# Side-chain recognition between a nanobody and Imm1

The target was the immunity protein Imm1 from Streptomyces.

Target sequence: MIESWVLSDATAPMSPGAVVATLRTRIGGGQCETWLTSSSGRSLAIVSNTERAMVMLLDGAGDPGEHAVDPGAEGRSGGFVLANGQSDEYPDEDTVPLAEAFRIVAHIFAAGSPPADAAWAVDRAS

Starting nanobody, numbered sequentially along the chain: QVQLVESGGGLVQAGGSLRLSCAASGYTDSIKNVGWYRQAPGKERELVAGIYWESDTTYYADSVKGRFTISRDNAKNTVYLQMNSLKPEDTAVYYCAALVLRGGLGPYWGQGTQVTVSS

All structures described here were computed, and every binding outcome is a prediction drawn from those models rather than a measurement.

## 1. G50L

G50L, in the binder's CDR2, was predicted to impair binding severely. In the starting design, G50 only grazed the target's loop residues A61 and G62. The leucine mutant yielded no reliable model of the complex, so its contacts could not be read. A glycine with few contacts can still matter because of the space it leaves, and leucine probably filled room that the target loop needed. The starting design was retained.

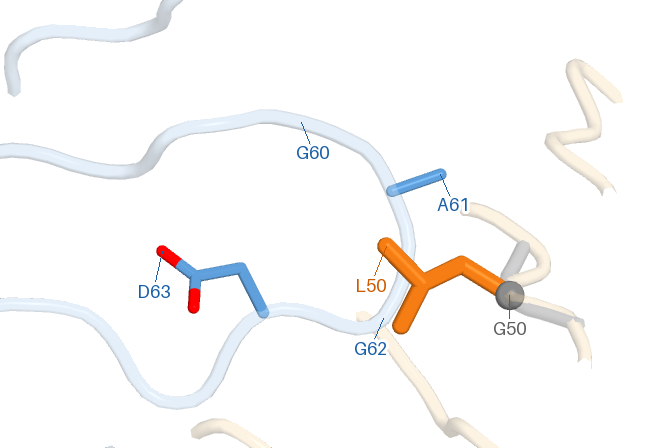
G50L laid onto the earlier design's pose near target residues G60 to D63, with the old side chain in gray, the new one in orange and the target's residues in blue. Only one of the repeated predictions is pictured each time, with dashes for its possible hydrogen bonds; the text counts only contacts that most of the models share.

## 2. Y52M

The Y52M mutant, also in CDR2, was predicted to improve binding. Tyrosine had formed a hydrogen bond with target S43 and rested against G60 and A61. Methionine gave up the hydrogen bond and the G60 contact, kept A61 and reached the target's L58. In the binder's CDR3, L101 gained packing against target W35, and the backbone of G103 formed a hydrogen bond with target D88.

A flexible, nonpolar side chain may have fitted the surface around L58 better than a rigid ring, although the CDR3 adjustments could also have contributed. Y52M was carried forward.

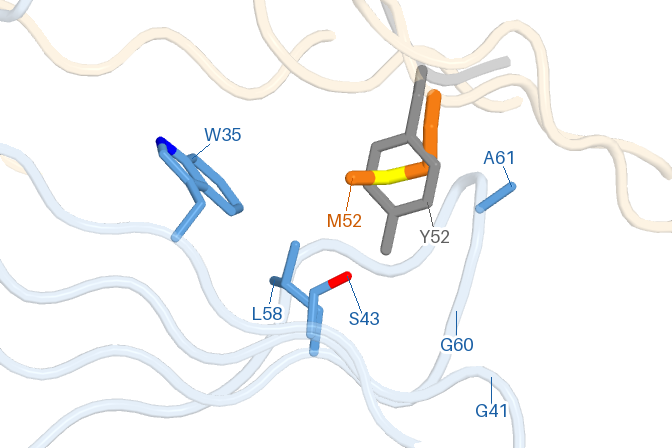
Y52M shown with target residues W35, S43, L58, G60 and A61.

## 3. L99G

A large predicted loss of binding followed the CDR3 edit L99G. Leucine had lain against M56 and L58, hydrophobic residues on a target strand. With glycine in its place, the binder could not be positioned with confidence. Removing the side chain presumably left this patch uncovered, and the extra backbone freedom of glycine may also have loosened CDR3. L99 was kept.

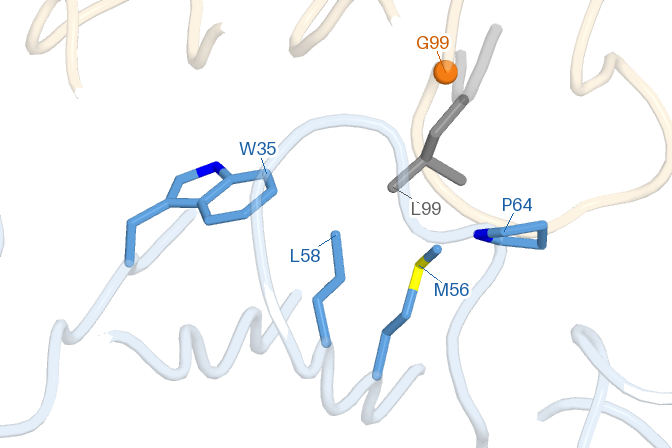
L99G shown with target residues W35, M56, L58 and P64.

## 4. G35L

G35L, in CDR1, was predicted to impair binding sharply. The binder's G35 had made only marginal contact with target G62, and the mutant produced no trustworthy arrangement of the two proteins. As at binder position 50, the likely cause was crowding beside the target loop, though a disturbance of the nanobody's own packing could not be excluded. The Y52M design remained the best so far.

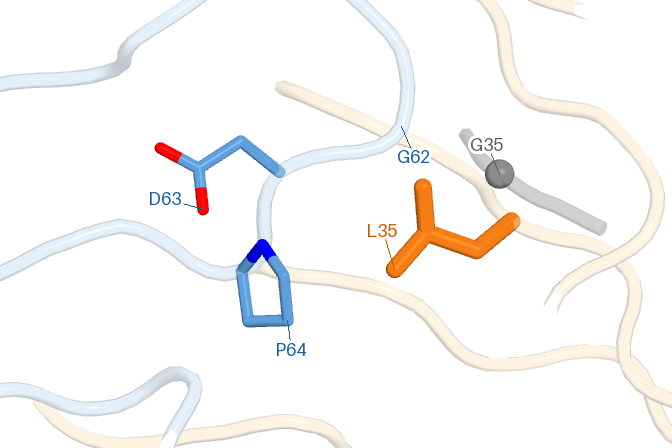
G35L shown with target residues G62, D63 and P64.

## 5. N33S

Predicted binding was essentially unchanged by N33S in CDR1. Asparagine had packed against target A61 and G62 and formed hydrogen bonds with the backbone of G62 and D63. Serine retained only the bond to G62, and the binder's M52 lost its contact with target L58.

A small hydroxyl-bearing residue was apparently an adequate substitute for the amide. The result also cautioned against crediting the earlier Y52M gain to the L58 contact alone. The edit was not adopted.

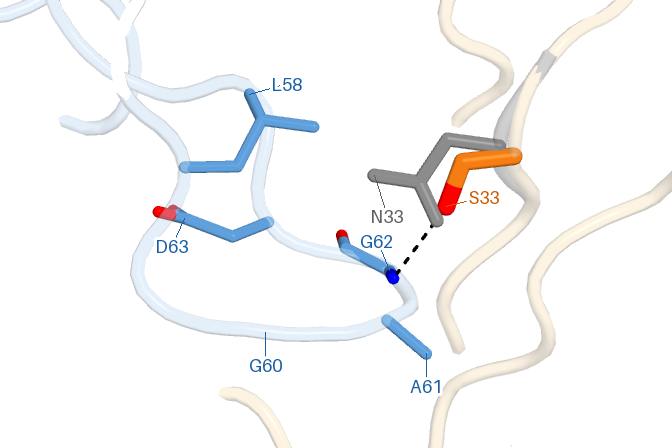
N33S shown with target residues L58 and G60 to D63.

## 6. P107F

Replacing the CDR3 proline through P107F was predicted to improve binding. Both the old and the new residue packed against target P64. Elsewhere, the binder's L101 gained contact with target M54. The binder also lost the hydrogen bond from N33 to the target's G62 backbone, the packing of Y37 on target P64 and that of R102 on target D88.

These exchanges did not clearly explain the gain. Aromatic faces often stack favorably on proline rings, so phenylalanine may have covered P64 more effectively, and removing a proline may have let CDR3 settle differently. Y52M/P107F became the best design so far.

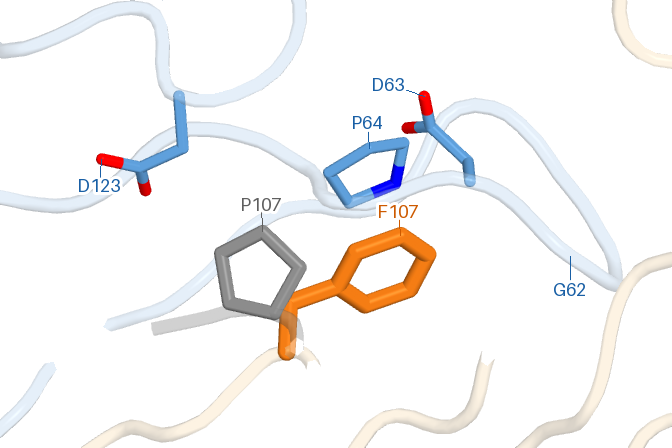
P107F shown with target residues G62, D63, P64 and D123.

## 7. D29Y

The CDR1 edit D29Y made no appreciable difference to predicted binding. Aspartate had just brushed target N84, and tyrosine lay only lightly against N84 and Q86. The binder's N33 recovered its hydrogen bond to the target's G62 backbone, the backbone of G103 bonded to target R76, and L101 lost contact with target M54.

Exchanging a negative charge for a large ring to so little effect suggested a position at the rim of the interface. D29 stayed.

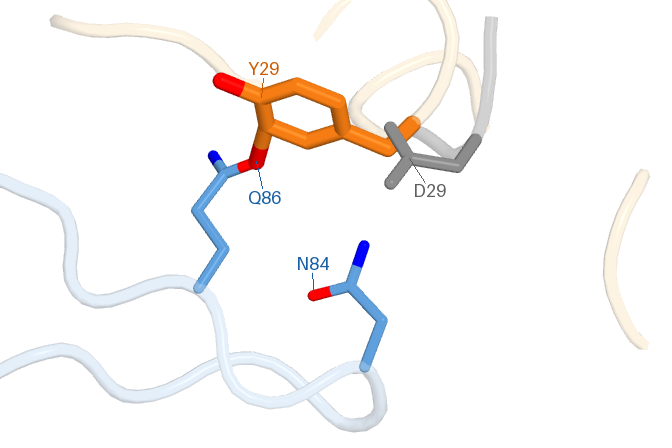
D29Y shown with target residues N84 and Q86.

## 8. G35E

G35E was predicted to impair binding greatly. Where the CDR1 glycine had skimmed target G62, glutamate left the complex without a dependable model. Burying a carboxylate near the target's acidic D63 could have been costly, but uncharged leucine had fared similarly at this position. Lack of room was the simpler explanation for both mutants, and the glycine was retained.

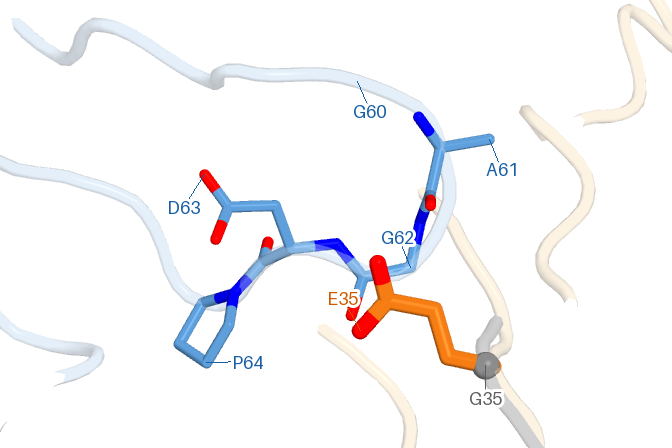
G35E laid onto the earlier design's pose near target residues G60 to P64.

## 9. N33T

With N33T, binding was predicted to improve. In the best design so far, this CDR1 asparagine had packed on target G62 and formed a hydrogen bond with the backbone of D63. Threonine both packed on G62 and bonded to its backbone. In CDR3, L101 gained packing on target Y90 and the G103 backbone bonded to target R76, while L99 lost contact with target M56.

Threonine carries a hydroxyl like serine's, but its methyl group adds packing surface and restricts its conformations. That combination may explain why it helped where serine had been neutral, although the two were tested in different backgrounds. N33T joined Y52M/P107F in the best design so far.

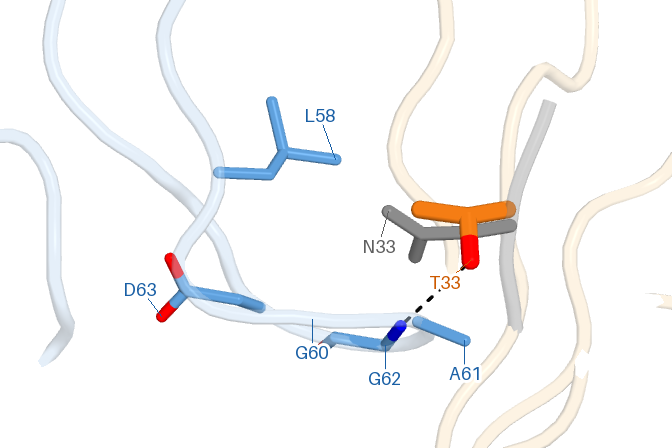
N33T shown with target residues L58 and G60 to D63.

## 10. F107P

The reversion F107P was predicted to impair binding substantially. Proline kept the contact that phenylalanine had made with target P64 and added one with D123. The binder's Y37 also returned to P64. Meanwhile, binder L101 left target M54 and Y90, packing instead on M56 and forming a backbone hydrogen bond with Q86.

The added contacts evidently did not compensate for losing the aromatic ring. Phenylalanine had now been favored in both directions of the exchange, perhaps through its fit on P64 or its influence on the rest of CDR3. F107 was kept.

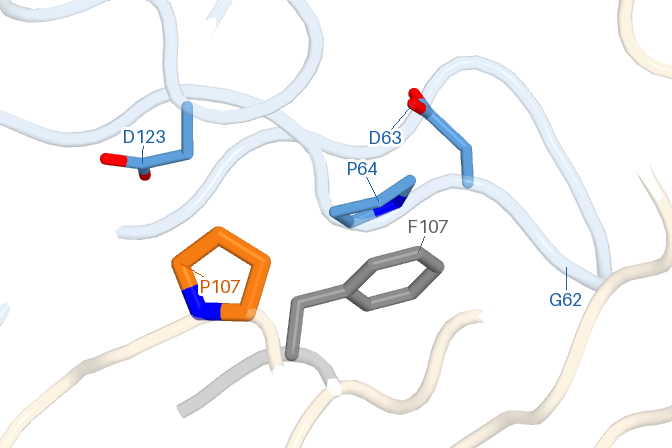
F107P shown with target residues G62, D63, P64 and D123.

## 11. G103N

G103N, in CDR3, left predicted binding about where it had been. The glycine backbone had formed hydrogen bonds with target R76 and D88. Asparagine preserved the bond to D88, packed against that residue and bonded to the backbone of target E89, but lost R76. The binder's L101 gained packing on target L82 and a backbone hydrogen bond to Q86.

Unlike binder positions 35 and 50, this glycine site had room for a side chain. The new polar contacts may simply have offset the lost bond and the cost of shedding water. The edit was set aside.

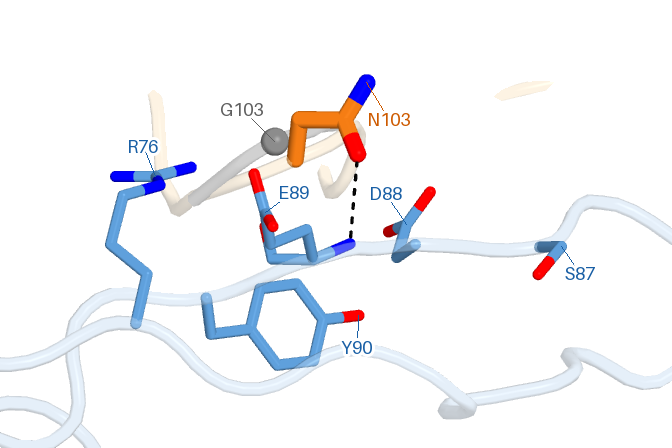
G103N shown with target residues R76, D88, E89 and Y90.

## 12. R102Q

The neighboring CDR3 edit R102Q was predicted to be roughly neutral for binding. Arginine had lain against target Q86, whereas glutamine formed a hydrogen bond with it. The salt bridge that R102 made with target D88 in the starting design was already absent from the best design so far, which may explain why the positive charge was dispensable. R102 remained.

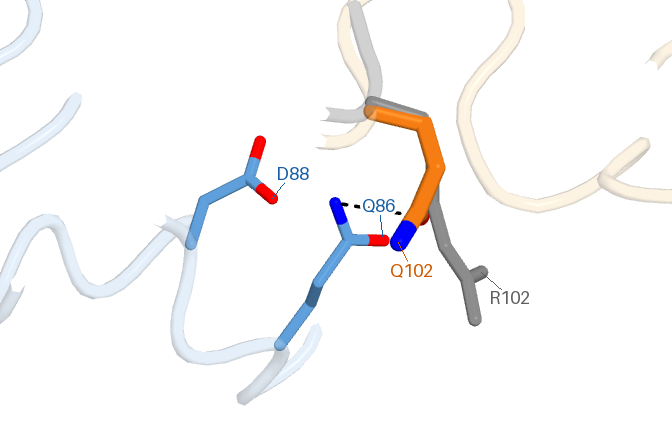
R102Q shown with target residues Q86 and D88.

## 13. T33R

For T33R in CDR1, the prediction was a severe impairment of binding. Threonine's hydrogen bond and packing at target G62 gave way to an arginine that bonded to S43 and packed on A61, and the whole binder shifted. Its framework residues Y37 and L47 lost their hold on target G62, and M52 left target A61. New packing of binder Y59 on target G41, and of binder L101 on target L82, did not make up the loss.

Asparagine, serine and threonine had all fitted beside this loop. Arginine was probably too long, and appeared to find a new partner at the expense of the surrounding interface. T33 was retained.

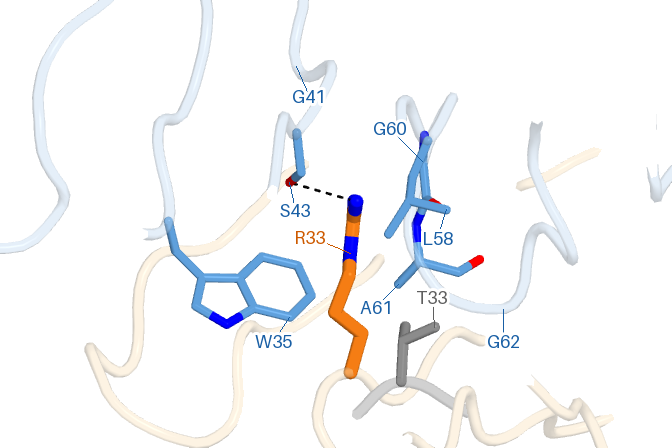
T33R shown with target residues G41, S43, A61 and G62.

## 14. S30K

S30K, another CDR1 edit, was predicted to impair binding. Serine had formed a hydrogen bond with target Q86, and lysine kept a bond to that residue while adding packing on L82. The binder's D29 gained a hydrogen bond to target N84, but L101 lost its packing on target M54 and Y90.

The local contacts did not account for the decline. The longer side chain may have displaced L101 from its hydrophobic partners, the same pair it had lost in the F107P mutant. The serine stayed.

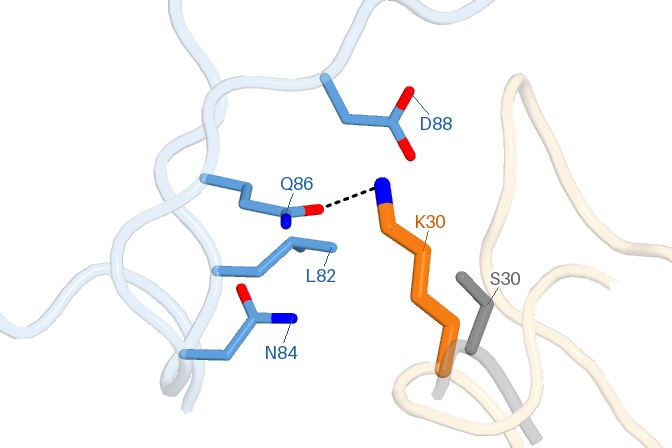
S30K shown with target residues L82, N84, Q86 and D88.

## 15. D29S

Binding was predicted to be much the same after D29S. In the best design so far, this CDR1 residue formed a hydrogen bond with target N84 through its backbone, and serine did likewise. Because a main-chain bond needs no particular side chain, the result agreed with the tolerance seen for tyrosine. The edit was not carried forward.

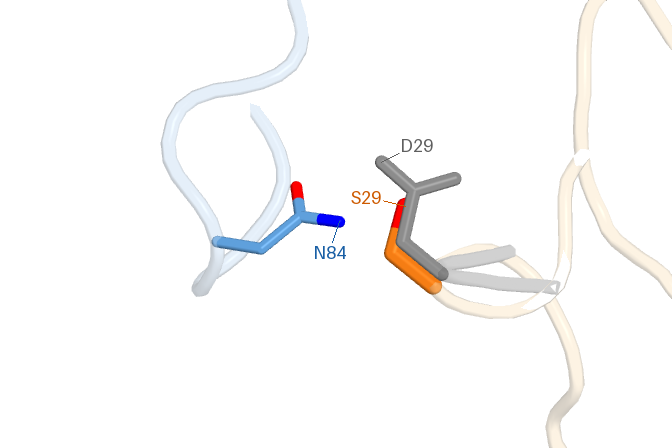
D29S shown with target residue N84.

## 16. L101I

The CDR3 edit L101I had little effect on predicted binding. Leucine had packed against target M54 and Y90. Isoleucine kept Y90, exchanged M54 for M56 and L82, and added a backbone hydrogen bond to Q86. This broad hydrophobic surface seemed able to accommodate either branching pattern, and L101 was retained.

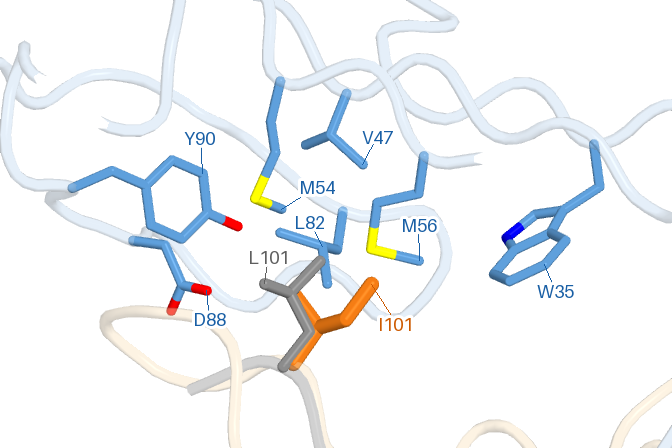
L101I shown with target residues M54, M56, L82 and Y90.

## The resulting design

The best design overall was N33T/Y52M/P107F. It had a confidently modeled interface and was predicted to bind far better than the starting nanobody.

Final sequence: QVQLVESGGGLVQAGGSLRLSCAASGYTDSIKTVGWYRQAPGKERELVAGIMWESDTTYYADSVKGRFTISRDNAKNTVYLQMNSLKPEDTAVYYCAALVLRGGLGFYWGQGTQVTVSS

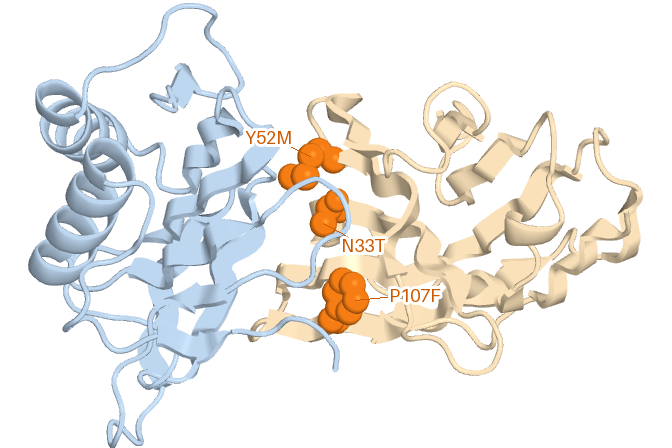
The final complex, with the target in pale blue, the binder in pale orange and the side chains changed by N33T/Y52M/P107F as orange spheres.

## What Imm1 asks of a binder

The predictions favored a close fit around the target's A61–P64 loop. On the binder, that meant glycine at 35 and 50, a compact hydrogen-bonding residue at 33, preferably threonine, and phenylalanine at 107 against target P64. Binder Y37, L47 and Y59 also lined this loop, but were never varied.

The target's strands called for nonpolar side chains. Binder M52 lay against target W35 and L58 as well as A61, L99 covered L58, and either leucine or isoleucine at 101 reached Y90. Binder L105, on target M54, M56 and H67, completed this cover, and binder K32 formed a salt bridge with target E33, although neither was tested. At the polar rim, serine was preferred to lysine at binder position 30, while positions 29, 102 and 103 accepted substitutions without predicted gain.

The models argued against bulk at binder positions 35 and 50, long charged side chains at 30 and 33, removal of the side chain at 99 and a return to proline at 107. They favored side chains that fitted the available space and preserved the neighboring packing over those that merely added contacts.